A binder for the N-terminal domain of a Sulfitobacter resolvase must cover a surface of mixed chemistry. Aromatic and aliphatic side chains from the target's helices and an adjoining loop lie beside a row of acidic residues. Burying hydrocarbon is generally favorable, whereas stripping water from a carboxylate is costly, and one binding face has to accommodate both.

The target sequence is: MPAYLISYSTATEQTRADLDEFMDVLGAVPLGECLCGLEMNLGLDAFRDWLTSQLEECDALVVIELRPRFKQSSQNLSREAVAWLEEMLKPRAV

The starting design, an 86-residue minibinder, is: NDEERERIRRRLRILRNLMRRLARAIENGADPEVLRYFLKSFMAKFRKLKEHFHDDDLDEEIKREMKELQKEMEEFLDEIEEKLKQ

Backbone model:
């Protein structure tokens, strides 16, 4: 199942709050103030298109699809965030 | 108690607001496959909310609101599934 890193920066606080609630309901894990991780069975293009439709033209968005064996380094993250990153980047047996 | 009831009401309000956003999206021509995925995720969250709280922790107003939200979610899913068959 695909895993994503998502970051968004919005001019309007209400837009930020609405997206934060949306991500939380989808089960996103906070990784930082403006960064979350989400595992979901929806392709990158469809997910980006949805997120873009919820943003204004001046808002910023980055979505990165994670792959097993990607390298990462982190400091001062919650235990939940570290566990999530380790699980998503863990090598697959096959 | 009053804190648990307020927490439940807040979670129900959040889910209802997100449902409103999906309803607007389908009227504006959003992809029904994408909407179905999000709706199923919302329904799973709602189910966990119901399982987390015992019936004796809920007053009749909250129980009514949960039944109404569940019905709305099921009706919206039927609408989405119908669009996918077209």

All structures here are computed, so every effect on binding is a prediction rather than a measurement.

In the starting model, the binder's first helix presents Ile14, Leu15, Leu18, Arg21, Leu22 and Ala25 to the target, and its second presents Val34, Leu35, Tyr37, Phe38, Phe42 and Lys45. Each variant is built on the best design so far and compared with it.

If the binder takes on F38H, its engagement with the target will likely be severely impaired. Binder Phe38 nestles among target Phe22, Leu26, Leu42 and Trp50, and with histidine there, no reliable complex emerges. A smaller, polar ring probably finds too few hydrogen-bonding partners in these greasy surroundings.

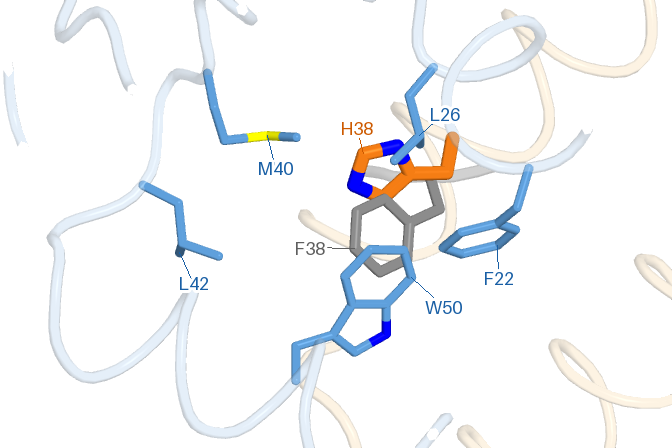
F38H beside target Phe22, Leu26, Leu42 and Trp50, with the old side chain gray, the new one orange and target residues blue. Each close-up shows one of several predicted models, with close polar atoms joined by dashes; a bond that most other predictions lack is treated as absent in the text.

The predicted grip of the R21E variant on the target loosens sharply. Binder Arg21 forms a salt bridge with target Asp18 and a hydrogen bond with target Gln54, whereas the variant has no well-defined placement. Glutamate would bring a negative charge close to that aspartate, making repulsion a plausible cause.

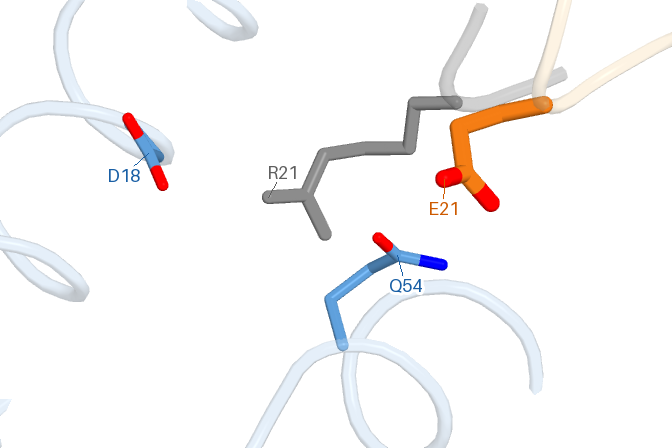
R21E with target Asp18 and Gln54.

For L15K+L22A+K45L, the computed binding verdict is strongly unfavorable. Binder Leu15 and Lys45 originally touch target Val25, and binder Leu22 rests against target Trp50. The variant cannot be positioned with confidence. Charging one leucine and shortening another may remove hydrophobic cover, but the mutations cannot be judged separately.

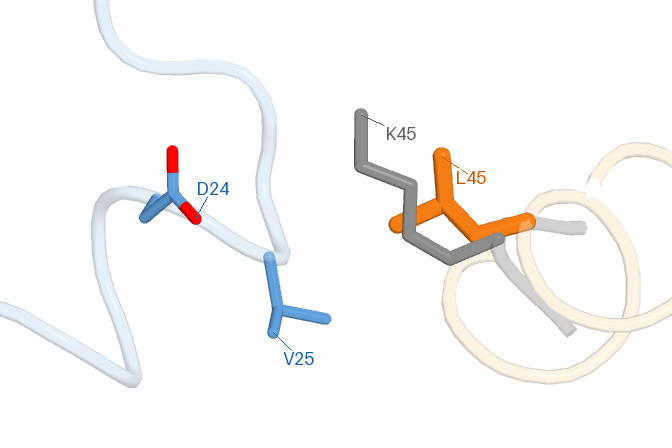
K45L near target Asp24 and Val25, with the variant laid onto the earlier design's pose.

The modelled interaction between the target and the R10K variant is essentially unaffected. Neither arginine nor lysine at this position in the binder's first helix makes a lasting contact with the target, and the charge is conserved. The mutation is not kept.

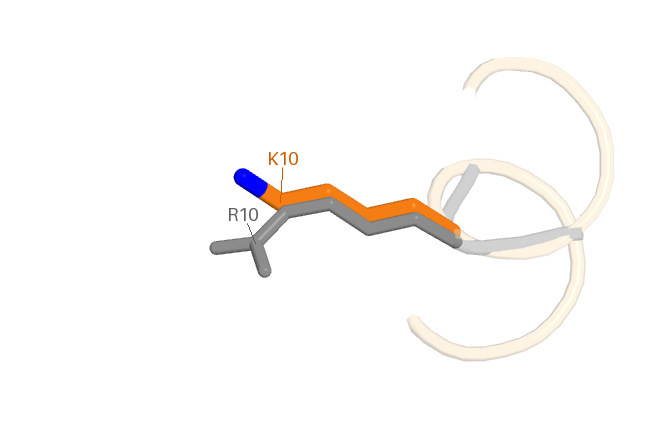
R10K, with no target residue close enough to be drawn.

For the L15E+R21S+K45Y variant, predicted affinity relative to the best design so far falls steeply. Serine is probably too short to reproduce the links from binder Arg21 to target Asp18 and Gln54, while the other mutations alter side chains lying against target Val25. Lost positive charge beside an acidic surface may also matter, although no dependable arrangement is available to show it.

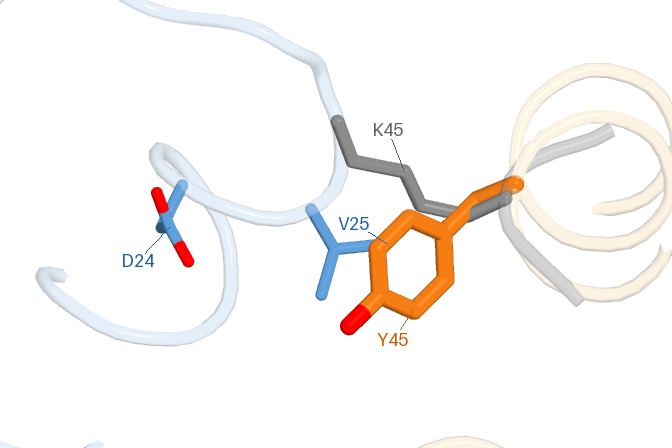
K45Y near target Asp24 and Val25, with the variant superimposed on the earlier design's pose.

Binding by the R21N+V34Y+F42M variant is expected to trail far behind that of the best design so far. Besides removing binder Arg21, it puts a bulky ring where binder Val34 meets target Leu42, and a flexible chain where binder Phe42 covers target Phe22 and Val25. The binding mode becomes uncertain, and any of these mutations could be responsible.

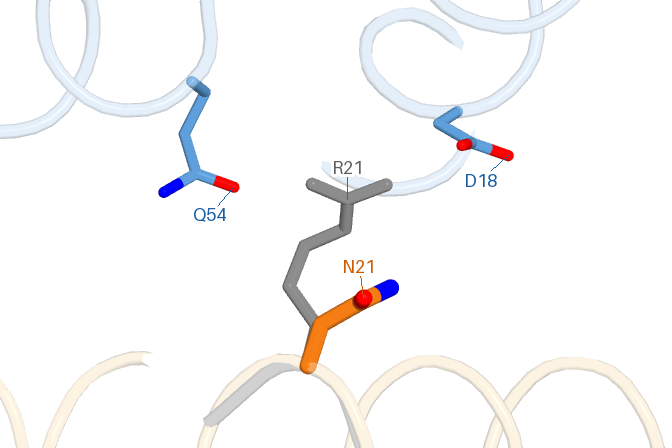
R21N near target Asp18 and Gln54, with the variant overlaid on the earlier design's pose.

If the binder takes on Y37N, its engagement is predicted to be greatly impaired. Binder Tyr37 lies along target Met40 and Asn41 and hydrogen bonds to the latter's backbone. The variant finds no settled position. Asparagine can also form hydrogen bonds, but presumably lacks the reach and broad surface to hold this loop.

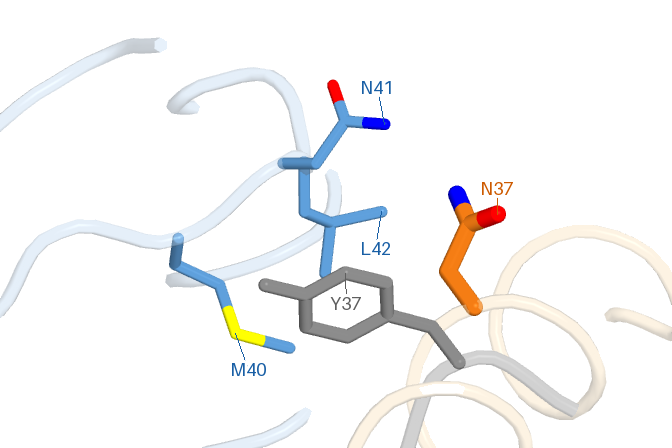
Y37N with target Met40, Asn41 and Leu42.

The modelled grip of the L18V+R21K+K45R variant tightens. Binder Val18 retains contact with target Phe22 and Val25, and binder Lys21 keeps the salt bridge to target Asp18, though the hydrogen bond to target Gln54 is gone. Binder Arg45 still touches target Val25 and adds a salt bridge to target Asp24 and a hydrogen bond to its backbone. Elsewhere, binder Asn17, Leu22 and Tyr37 gain contacts with target Glu21, Phe22 and Leu42, respectively, while binder Leu15 slips from target Val25. The gain may reflect a resettling of the whole face, and no single mutation can be credited. All three are carried forward.

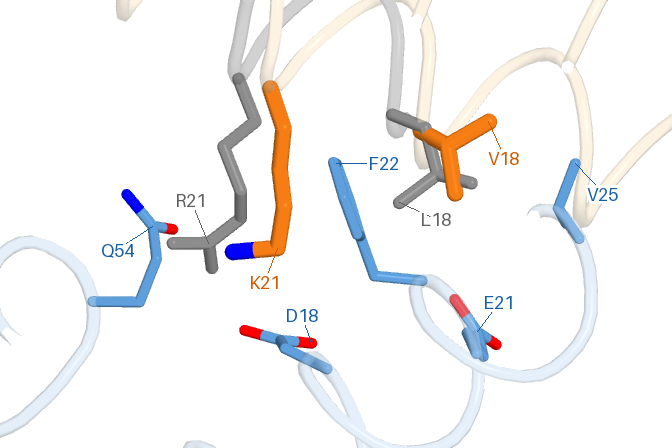
R21K and L18V with target Asp18, Glu21, Phe22, Val25 and Gln54.

For I14T+K21Y+F38L, the predicted verdict is strongly unfavorable. Threonine offers less hydrocarbon where binder Ile14 meets target Glu21, tyrosine cannot form the salt bridge to target Asp18, and leucine replaces the ring lodged between target Phe22, Leu26, Met40, Leu42 and Trp50. No convincing complex results, and the individual costs remain unresolved.

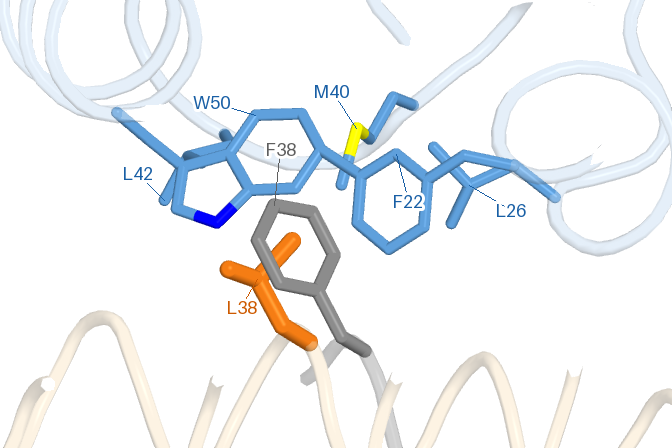
F38L among target Phe22, Leu26, Met40, Leu42 and Trp50.

The computed interaction between the target and the F38W variant suffers badly. Tryptophan preserves the aromatic character of binder Phe38, yet the variant has no reliable placement. The space bounded by target Phe22, Leu26, Met40, Leu42 and Trp50 may be too tight for a fused ring system.

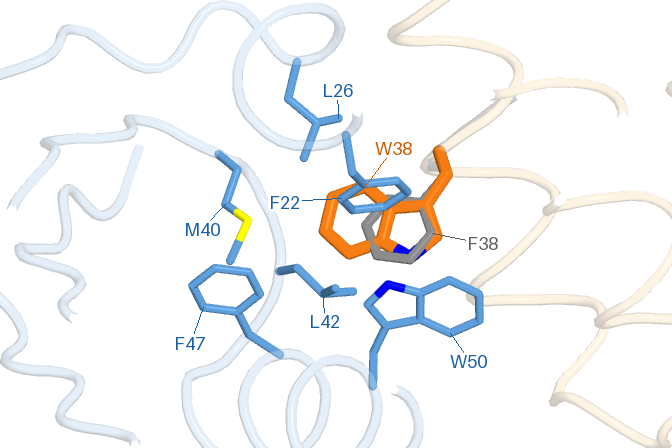
F38W among target Phe22, Leu26, Met40, Leu42, Phe47 and Trp50.

For the V18F variant, expected affinity falls far below that of the best design so far. The new ring touches target Phe22 but gives up valine's contact with target Val25. Binder Asn17 loses its hydrogen bond to target Glu21, and binder Lys21 and Leu22 no longer nestle against target Asp18 and Phe22, respectively. The extra bulk appears to displace the first helix, and a new salt bridge from binder Arg11 to target Asp24 does not compensate.

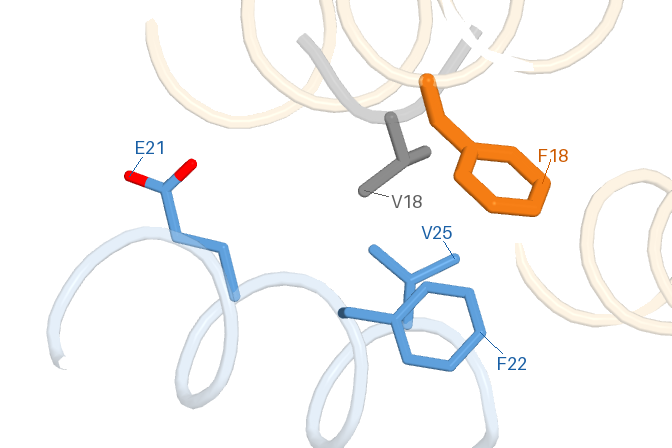
V18F with target Glu21, Phe22 and Val25.

Binding by the F38M variant is predicted to lag far behind that of the best design so far. Methionine is hydrophobic, but the binder's position becomes uncertain. A flexible chain probably cannot supply the flat, rigid surface that binder Phe38 offers to target Phe22, Trp50 and their neighbors.

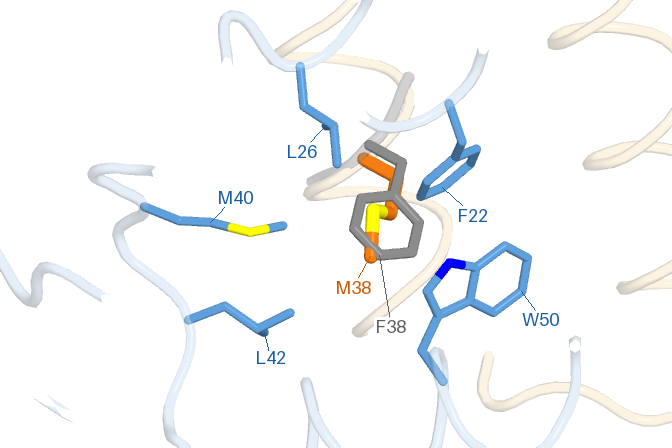
F38M among target Phe22, Leu26, Met40, Leu42 and Trp50.

If the binder takes on V18Y, its engagement will likely be much impaired. Binder Tyr18 touches target Phe22 and hydrogen bonds to the backbone of target Asp18, while binder Arg11 and Leu15 pick up target Asp24 and Val25, respectively. However, the tyrosine itself misses target Val25, and binder Asn17, Lys21 and Leu22 lose the same contacts as with V18F. An added hydrogen bond seemingly cannot pay for a poor steric fit.

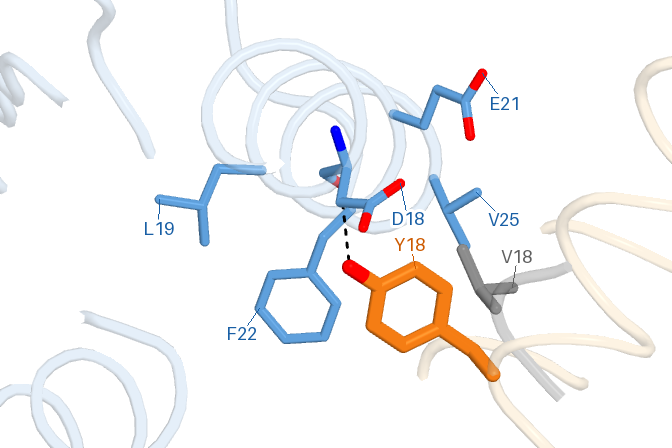
V18Y with target Asp18, Leu19, Glu21, Phe22 and Val25.

The predicted grip of the L15F+Y37L+F38W variant loosens drastically. Binder Leu15 only grazes target Val25, but binder Tyr37 spans the target loop from Met40 to Leu42, and leucine cannot replace its hydrogen bond. No clear binding mode remains. F38W is very damaging alone and could suffice to explain the result.

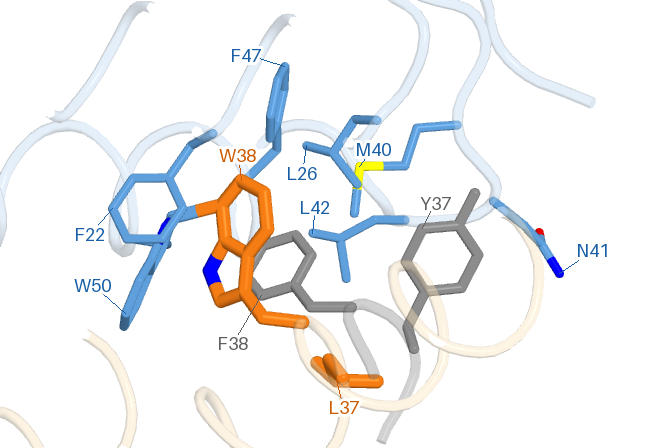
F38W and Y37L with target Phe22, Leu26, Met40, Asn41, Leu42 and Trp50.

For K21Q+F38I+R45V, the modelled verdict is strongly unfavorable. The variant removes the charges paired with target Asp18 and Asp24, substitutes a branched chain for the ring beside target Trp50, and cannot be placed reliably. Earlier variants make the loss of binder Phe38 a likely contributor, although F38I is not isolated here.

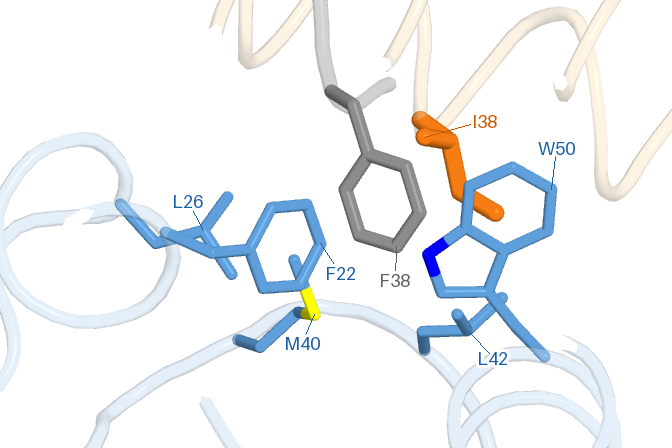
F38I among target Phe22, Leu26, Met40, Leu42 and Trp50.

The interaction between the target and the R45H variant is predicted to be largely unaffected. Histidine keeps the contact with target Val25 but loses arginine's salt bridge and hydrogen bond to target Asp24. Binder Arg11 now pairs with that aspartate, which may offset the loss. The binder retains Arg45.

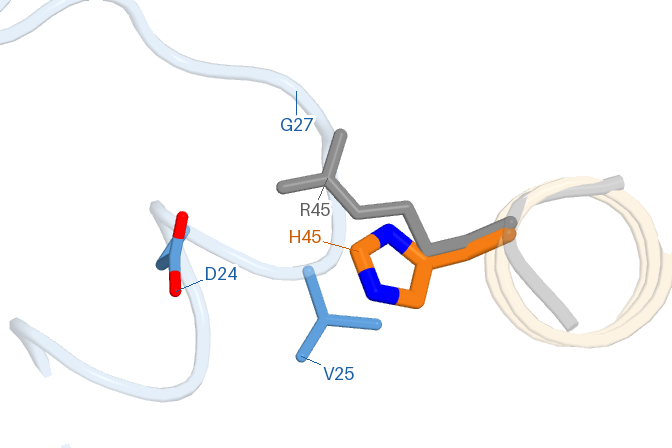
R45H with target Asp24, Val25 and Gly27.

For the K21L variant, computed affinity relative to the best design so far rises. Leucine forfeits the salt bridge to target Asp18 but still lies against that residue and now reaches target Phe22. Binder Asn17 gains a hydrogen bond to the aspartate and binder Val18 meets target Glu21, while binder Leu22 loses target Phe22. Covering the aromatic ring plausibly outweighs an ion pair, especially when the acid finds another polar partner. K21L is carried forward.

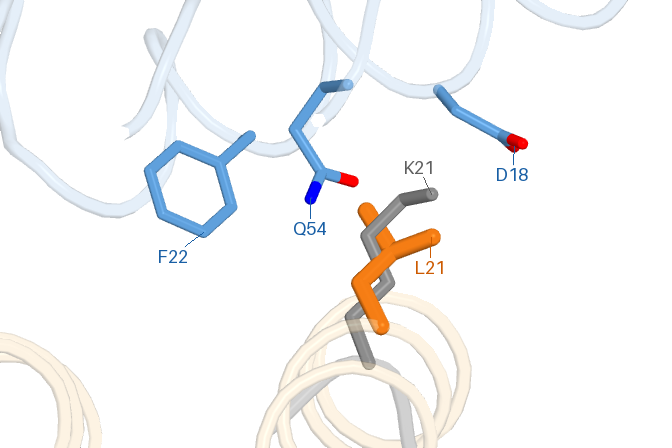
K21L with target Asp18, Phe22 and Gln54.

Binding by the V18T variant is expected to fall far short of that of the best design so far. Threonine keeps contact with target Glu21 and Phe22 but loses target Val25. Binder Asn17 also loses its hydrogen bond to target Asp18, although binder Arg45 gains a salt bridge to target Asp24. Because threonine and valine are nearly the same shape, the likely cost is a hydroxyl replacing a methyl in nonpolar surroundings.

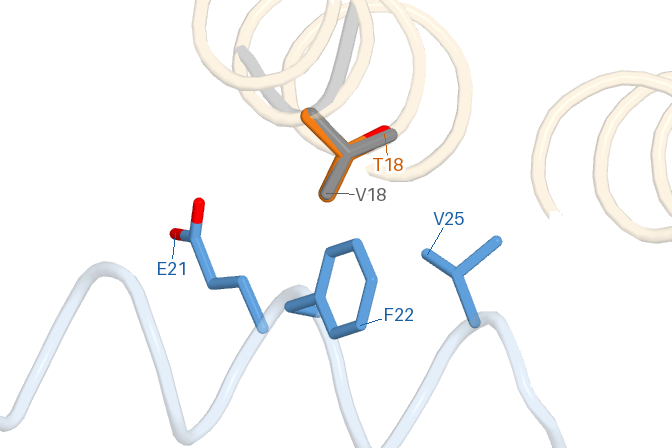
V18T with target Glu21, Phe22 and Val25.

If the binder takes on S41I, its engagement will likely be enhanced. Ser41, in the binder's second helix, only brushes target Leu26, whereas isoleucine settles against it, probably extending the hydrophobic patch. Binder Leu22 regains target Phe22, and binder Val18 loses target Glu21. S41I is kept.

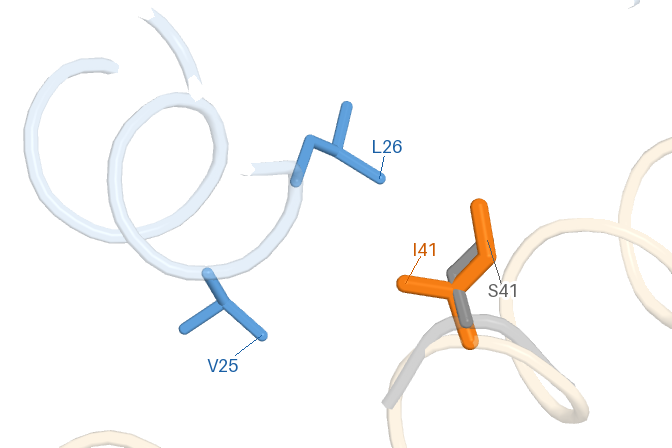
S41I with target Val25 and Leu26.

The best design overall is L18V+R21L+S41I+K45R relative to the start. It has a confidently modelled interface and is predicted to bind far better than the starting design.

Its sequence is: NDEERERIRRRLRILRNVMRLLARAIENGADPEVLRYFLKIFMARFRKLKEHFHDDDLDEEIKREMKELQKEMEEFLDEIEEKLKQ

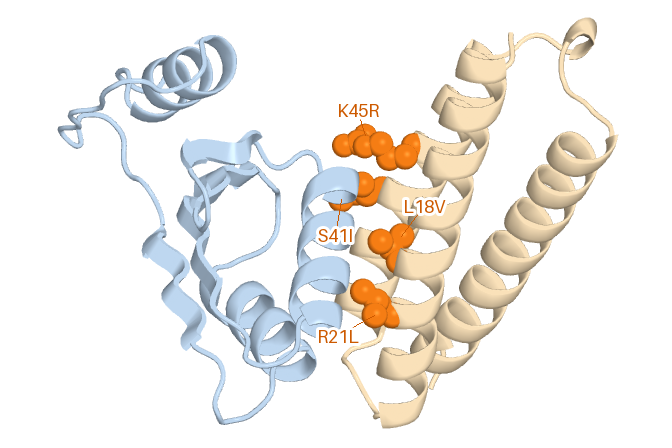
The whole final complex, with the target pale blue, the binder pale orange and side chains that differ from the start as orange spheres.

The predictions favor a closely fitted hydrophobic center over target Phe22, Val25, Leu26, Leu42 and Trp50. On the binder, this means phenylalanine at 38, a modest aliphatic residue such as valine at 18, leucine at 21 and isoleucine at 41, with Tyr37 holding the target loop. Binder Leu22, Ala25, Val34, Leu35 and Phe42 complete the patch, although none is tested alone.

At the rim, the final model pairs binder Arg11, Arg13 and Arg20 with target Asp24, Glu21 and Asp18, respectively, and binder Asn17 hydrogen bonds to the last two. Binder Arg45 ends up bonded to the backbone of target Val25, at a position that also tolerates histidine. Individual salt bridges thus appear more negotiable than the central fit. In the binder, the predictions argue against replacing Phe38, shortening Tyr37 to asparagine, putting an aromatic or polar residue at 18, or placing an acid at 21.